# Designing a minibinder against a DUF433 domain-containing protein

The site on this DUF433 domain-containing protein from a Chloroflexota bacterium posed a mixed chemical problem. Aromatic and aliphatic side chains lay beside arginines and an acidic tail, so a binder had to cover nonpolar surface while accommodating both kinds of charge. Every structure and binding outcome described here was computed, not measured.

Target sequence: MQQCTKYIVRNPEILGGEPIIRGTRVPVWAVVRTFHYTPDLDYLCEAYPHVARAALEDALAFYESHREELDRLIAENEADDED

Starting binder, 94 residues: QSRRERELEEILERIRKRKELVESSEEPPSSPKMIRDFILFVYQIMGADFSQFTESERKQIFSAMKEVFKLFPGSKKAKRAMEEFELAVFHPVQ

Computed backbone of the complex, before any changes:
């Protein structure tokens, strides 16, 4: 497991090592996408009620320094289904 | 009613409301928006501490989410999210 920031880690056994909130299986891309859809930190906290506000803020800051990776993860998870 | 029981009821209520939202939506469940919204919802619930719940309660949570998932037949993205949800619910992070 790699600690990237105080609350953001990478664990190769979870989601192939993409950035996640420490102590959870919550991917940073999902937090970022939720905020982009509704840019309201109070709403974000309500959507992720078991994740500390500081961890959610850390995920948003992590996005600013890892935009290319996180934008790709968002796009991959929003790509058209082939089924 | 204990804190665990209140949190269980809250999670089940959120899942029930999501199911009703999908069932009542004018958007078809095959739309990218509906699928994306479901996937985000699954990951939102995955933030909960599932280790606090009994095996029976974990099965109840998973079954409730599976009922919502059934509304998205043939979606690979939704299926992948459900596979991660199963891991989160039954093999929670320490």
């Amino acid at each position: 497991m790699q600690q990237c920031t105080k609350y953001i880690v990478r664990n190769p056994e979870i989601l192939g090592g993409e950035p996640i909130i420490r102590g959870t299986r919550v991917p940073v891309w999902a937090v970022v996408r939720t905020f982009h859809y509704t840019p309201d930190l109070d709403y974000l906290c309500e959507a992720y009620p078991h994740v500390a506000r500081a961890a959610l803020e850390d995920a948003l800051a992590f996005y600013e320094s890892h935009r290319e990776e996180l934008d790709r993860l968002i796009a991959e998870n929003e790509a058209d289904d082939e089924d | 009613q204990s804190r665990r029981e209140r949190e269980l009821e809250e999670i089940l209520e959120r899942i029930r409301k999501r199911k009703e939202l999908v069932e009542s939506s004018e958007e078809p469940p095959s739309s990218p928006k509906m699928i994306r919204d479901f996937i985000l919802f699954v990951y939102q619930i995955m933030g909960a501490d599932f280790s606090q719940f009994t095996e029976s309660e974990r099965k109840q949570i998973f079954s409730a989410m599976k009922e919502v998932f059934k509304l998205f037949p043939g979606s690979k993205k939704a299926k992948r999210a459900m596979e991660e949800f199963e891991l989160a619910v039954f093999h929670p992070v320490q």

Each candidate carried one or two swaps and was compared with the incumbent, the best design up to that point.

## 1. K76E

Reversing the charge at K76, in the binder's fourth helix, was predicted to be tolerated. The lysine had formed a salt bridge with target D83 and a backbone hydrogen bond to D81. Glutamate held no steady contact, suggesting that these links mattered little. The starting design remained the incumbent.

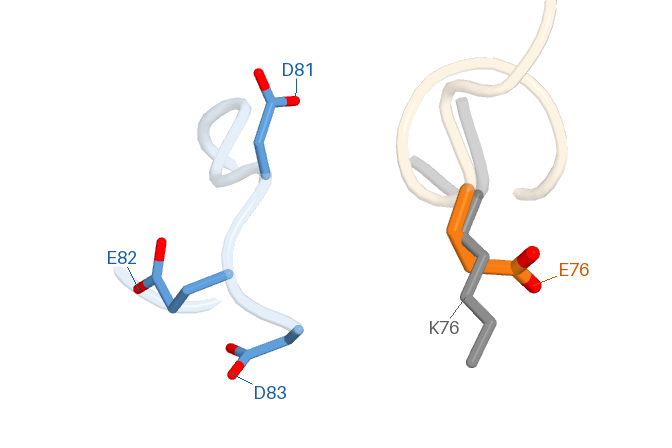
K76E near target D81, E82 and D83, with the old side chain gray, the new one orange and target residues blue. These views use one predicted model apiece and draw its polar contacts as dashes; some don't hold up in repeat predictions, and the text doesn't count them.

## 2. G74K

Computed binding went up with the loop swap G74K, which was carried forward. Glycine had grazed target D83, and lysine only grazed D81, while binder L87 gained contact with target R25. Extra positive charge near the acidic tail may have helped, although no salt bridge from K74 appeared.

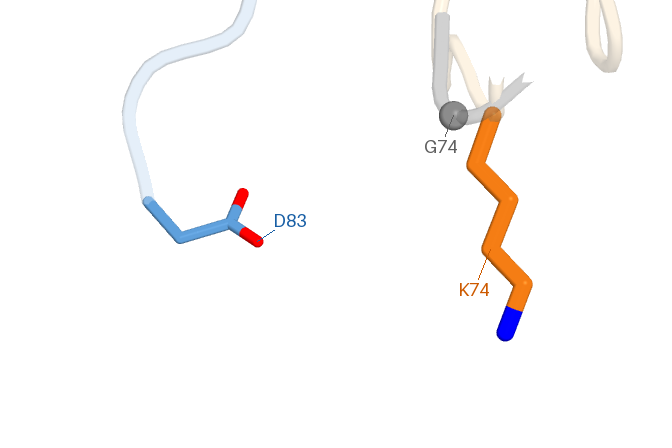
G74K beside target D83.

## 3. D49V and E57D

Together, D49V and E57D were expected to enhance affinity greatly, and this candidate became the incumbent. Loop position 49 only brushed target H50 before and after, and position 57, in the third helix, had no steady contact. Elsewhere, binder E7 and the G47 backbone gained hydrogen bonds to H50, and binder R14 settled against target A47. Better seating is a plausible explanation, but neither swap could be credited alone.

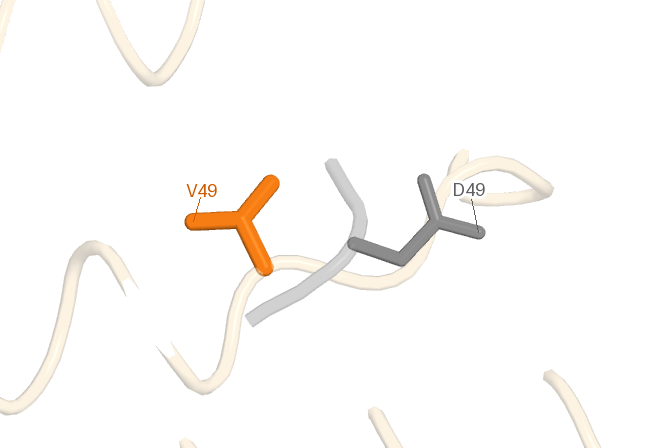
D49V, with the old binder laid onto the new pose and no target residue close enough to draw.

## 4. E7F and E84S

This pair was predicted to be severely damaging. In the first helix, phenylalanine still touched target H50 but could not keep E7's hydrogen bond. In the fourth, serine lost E84's salt bridge to target R25 and most of its contact with L15. Either loss could have contributed.

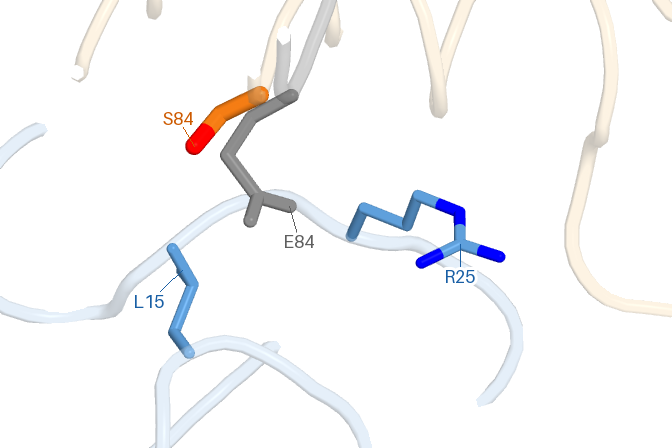
E84S with target L15 and R25.

## 5. A48S

Computed binding fell sharply with A48S, at the end of the second helix. Alanine had rested against target P49, whereas serine merely skimmed H50, and the backbone hydrogen bond between binder G47 and H50 disappeared. A hydroxyl probably suited this close, nonpolar contact poorly.

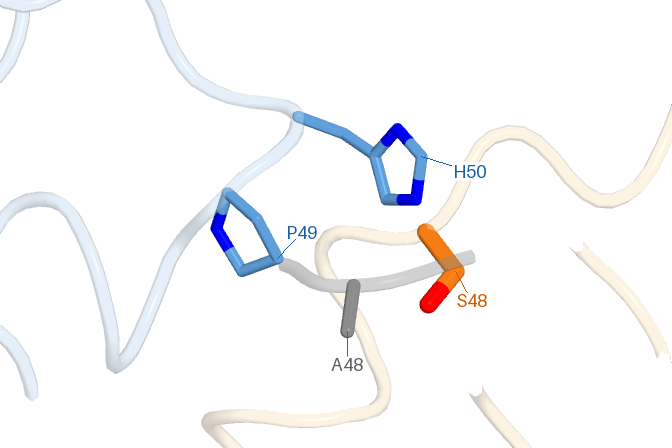
A48S with target P49 and H50.

## 6. R14K

Although it preserved charge, R14K in the first helix was expected to reduce affinity greatly. Arginine had lain against target A47 and hydrogen-bonded to its backbone; lysine made only a glancing contact with E46. The reach and shape of the guanidinium group apparently mattered more than charge alone.

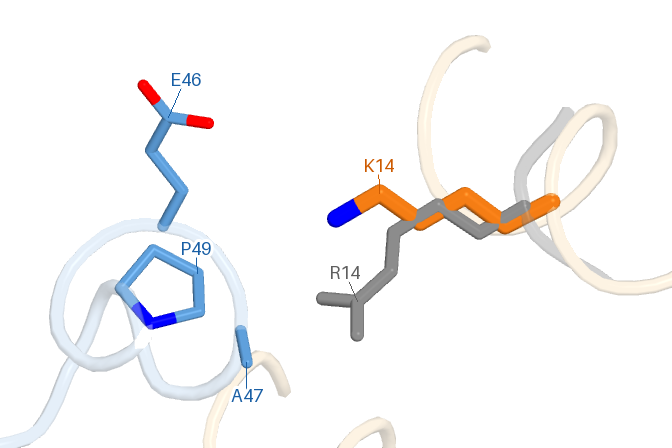
R14K with target E46, A47 and P49.

## 7. E7V

On its own, E7V was predicted to be highly damaging. Like phenylalanine earlier, valine touched target H50 without hydrogen-bonding to it. This isolated swap suggested that nonpolar contact could not replace the glutamate's polar interaction.

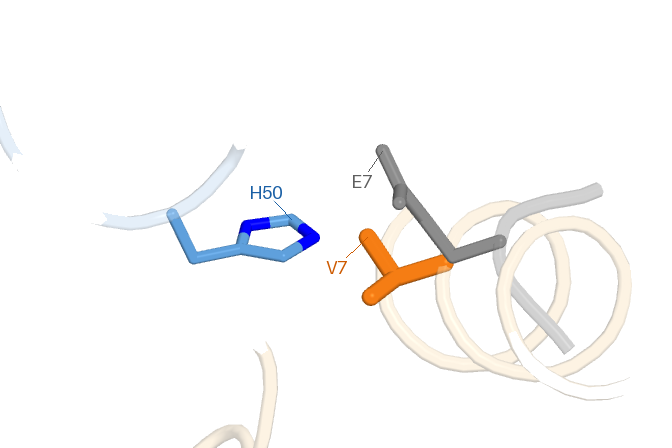
E7V beside target H50.

## 8. R36I

R36I, in the second helix, sent computed binding steeply down. Isoleucine retained contact with target E78 and added W29, but the hydrogen bonds from binder E7 and G47 to target H50 were lost. Arginine may have suited the acidic surroundings of E78 and helped hold the overall pose.

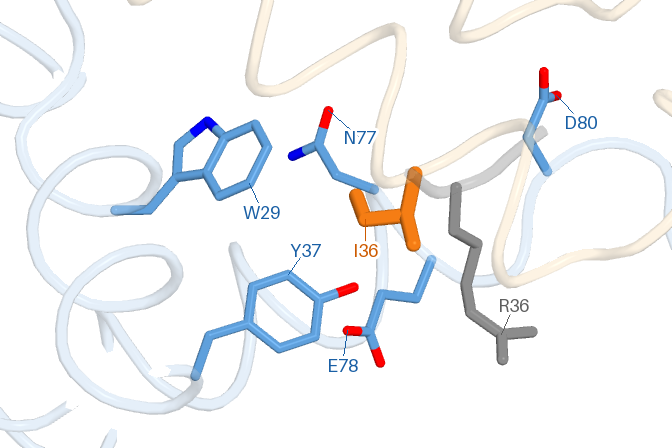
R36I among target W29, Y37, N77, E78 and D80.

## 9. S75A

The loop swap S75A was predicted to be neutral and was not kept. Both side chains only brushed target D81, so the hydroxyl seemed dispensable. Binder L40 lost contact with target W29 without an evident cost.

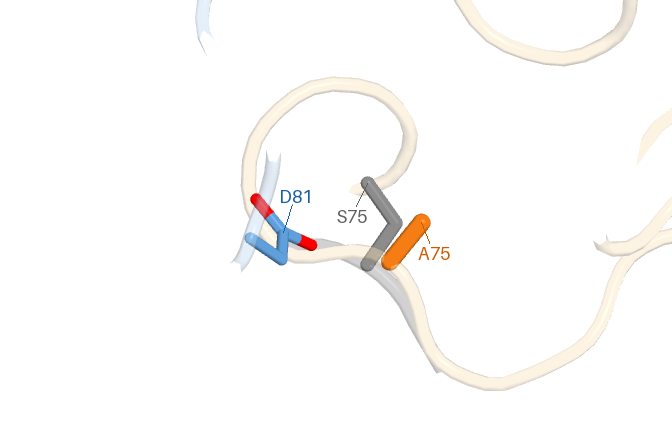
S75A beside target D81.

## 10. R36Q and E84D

A large reduction in affinity was expected from R36Q with E84D. Glutamine stayed against target E78 and added a hydrogen bond to its backbone, but lacked arginine's charge. Aspartate kept contact with target L15 yet lost the R25 salt bridge, probably through shorter reach. Their separate effects were unresolved.

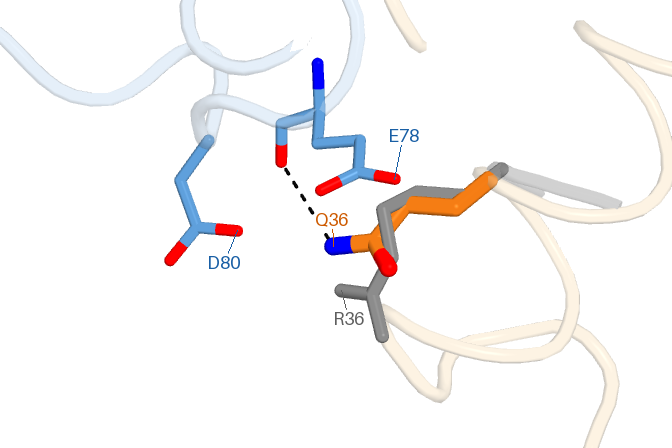
R36Q with target E78 and D80.

## 11. Q44R and K77R

Computed binding dropped markedly with Q44R and K77R. In the second helix, arginine touched target A47 and Y48 but gave up Q44's hydrogen bond to T34. In the fourth, R77 kept contact with target N77 and added hydrogen bonds and a D81 salt bridge. Those gains apparently failed to offset the loss at T34 and of both hydrogen bonds to target H50.

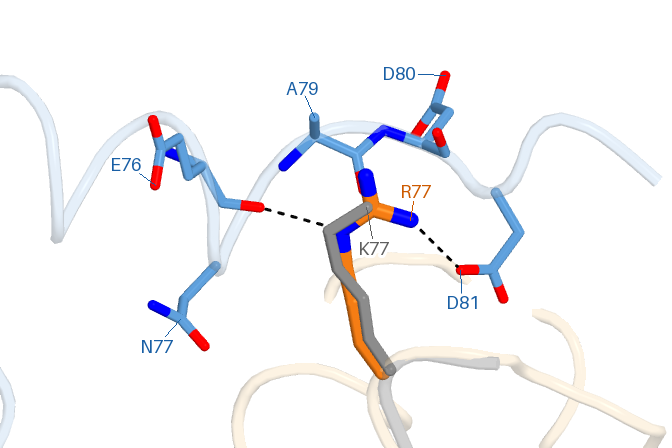
K77R with target E76, N77, A79, D80 and D81.

## 12. L40K and H91I

Combining L40K with H91I was predicted to be strongly damaging. From the second helix, leucine had nestled among target W29, A30, R33 and Y37. Lysine retained only R33, bringing like charges together. Loop position 91 just grazed target R25 in either form, making L40K the likelier cause, though it was not isolated.

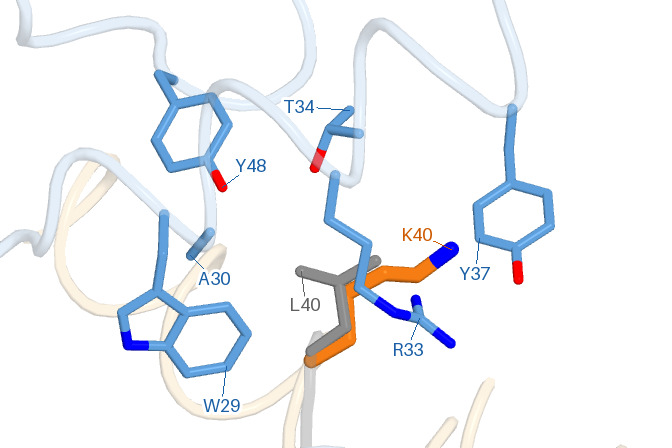
L40K among target W29, A30, R33, T34, Y37 and Y48.

## 13. D37A

D37A left computed binding essentially unchanged and was not adopted. This second-helix aspartate had only skimmed target Y37, and alanine made no steady contact. Binder R36 gained a salt bridge to target D80 without a clear benefit.

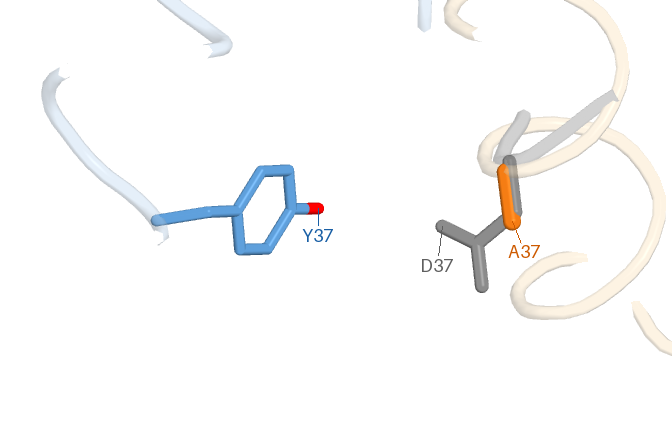
D37A near target Y37.

## 14. M46D and S75R

These swaps were expected to reduce affinity substantially. Position 46, in the second helix, remained in light contact with target R25 and V26, while R75 gained a salt bridge to D80. Binder R14 lost its close fit against target A47. Replacing nonpolar methionine with a charge may have been costly, but the contacts did not settle this.

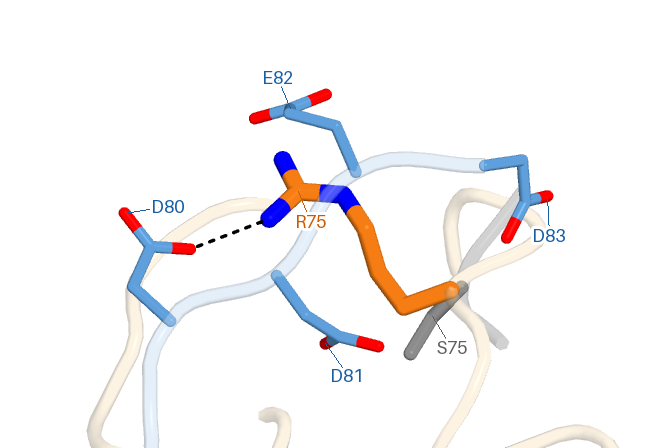
S75R with target D80, D81, E82 and D83.

## 15. F50E

The loop swap F50E was predicted to be very damaging. Phenylalanine had lain against target H50; glutamate kept that contact and added a hydrogen bond. However, binder G47 lost its backbone bond to H50 and R14 fitted less closely against target A47, suggesting that the aromatic ring supported the local geometry.

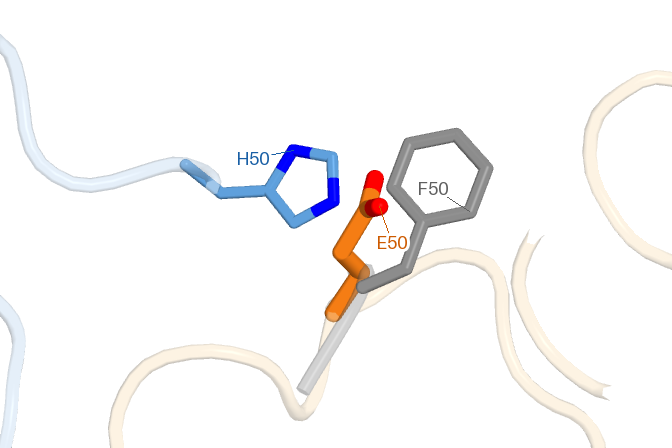
F50E beside target H50.

## 16. L40Y

Computed binding went far down with L40Y. Tyrosine touched target W29, R33 and E78 and hydrogen-bonded to R33, but left A30 and Y37. Binder Y43 also lost contact with target A30. Taken with the lysine candidate, this suggested a pocket suited to a compact, nonpolar side chain.

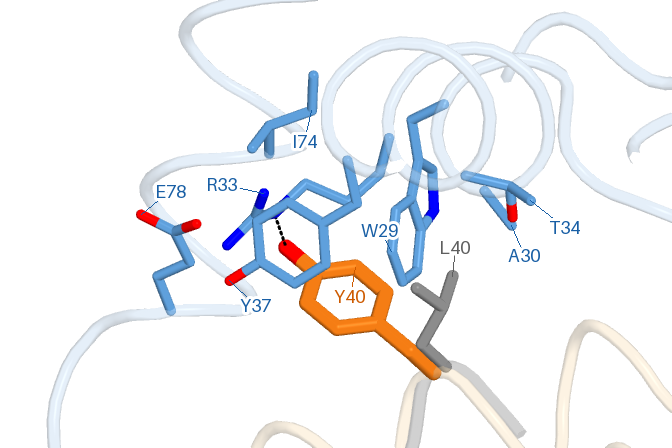
L40Y among target W29, A30, R33, T34, Y37, I74 and E78.

## 17. R14N and E84R

R14N with E84R was expected to reduce affinity considerably. Asparagine made no steady contact, losing the link to target A47 as lysine had. R84 stayed against target L15 and traded the R25 salt bridge for one with E18, plus a hydrogen bond to N77. The loss of R14 could have sufficed, so the effect of E84R remained uncertain.

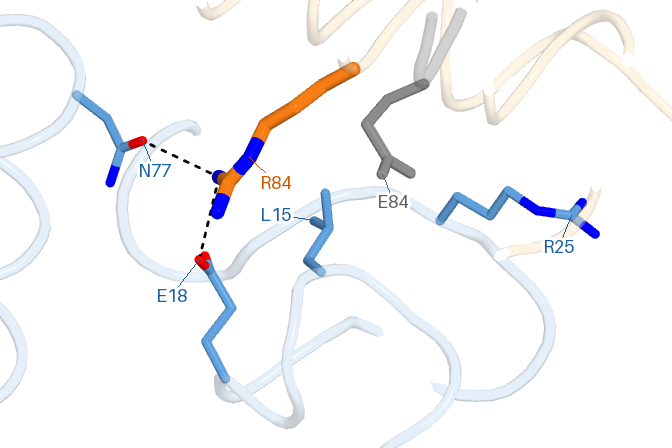
E84R with target L15, E18, R25 and N77.

## 18. M46S

Computed binding went down with M46S. Methionine had brushed target R25 and V26, and serine reached only V26, while binder E7 lost its hydrogen bond to target H50. Such slight direct contacts explained little. As with aspartate, removing nonpolar bulk may have disturbed the helix's seating.

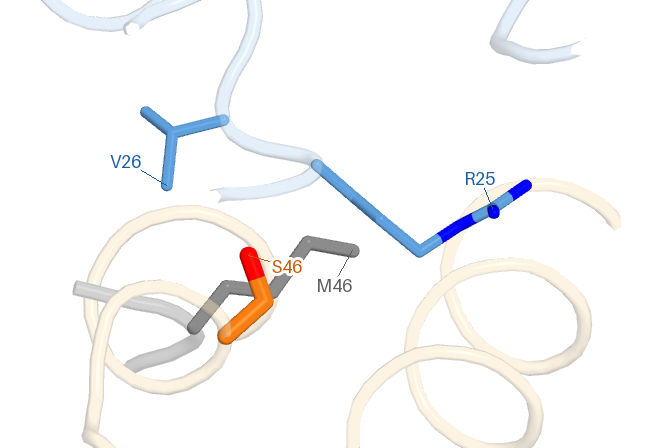
M46S with target R25 and V26.

## The resulting design

The best design was candidate 3, carrying G74K, D49V and E57D. Its modelled interface was confident, and its predicted binding was far better than that of the starting design.

Final sequence: QSRRERELEEILERIRKRKELVESSEEPPSSPKMIRDFILFVYQIMGAVFSQFTESDRKQIFSAMKEVFKLFPKSKKAKRAMEEFELAVFHPVQ

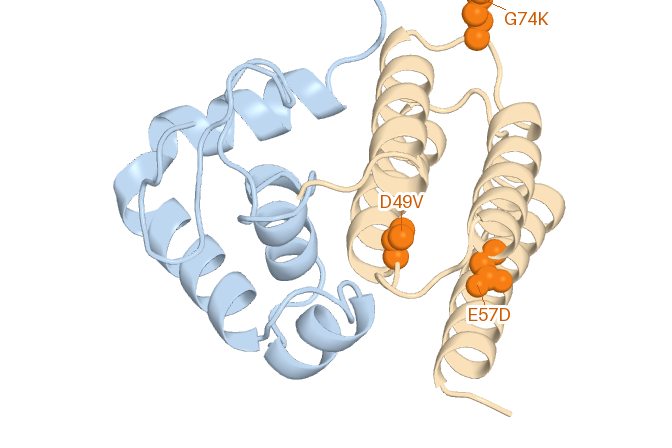
The final complex, with the target pale blue, the binder pale orange and side chains that differ from the start as orange spheres.

## What the target wants

The predictions favored a compact hydrophobic side chain at binder position 40, with leucine fitting among target W29, A30, R33 and Y37. Beside it, binder Y43 covered target P27, W29 and A30, although it was never varied.

Around target A47 to H50, the models favored precise polar contacts with nonpolar support: binder E7 and the G47 backbone bonding to H50, R14 bonding to the A47 backbone, small A48 against P49 and aromatic F50 against H50. They also favored retaining binder R36 near target E78, and methionine at binder position 46. Binder Q44, bonded to target T34, and E84, paired with target R25, looked worth keeping, though both were changed only in double swaps.

Near the acidic tail, binder positions 75 and 76 tolerated the single swaps tried, and lysine was favored over glycine at 74. The predictions argued against nonpolar replacements at 7, shorter side chains at 14, bulky or charged ones at 40, and polar ones at 46, 48 or 50. Added hydrogen bonds and salt bridges did not improve computed binding when they came at the expense of these established contacts.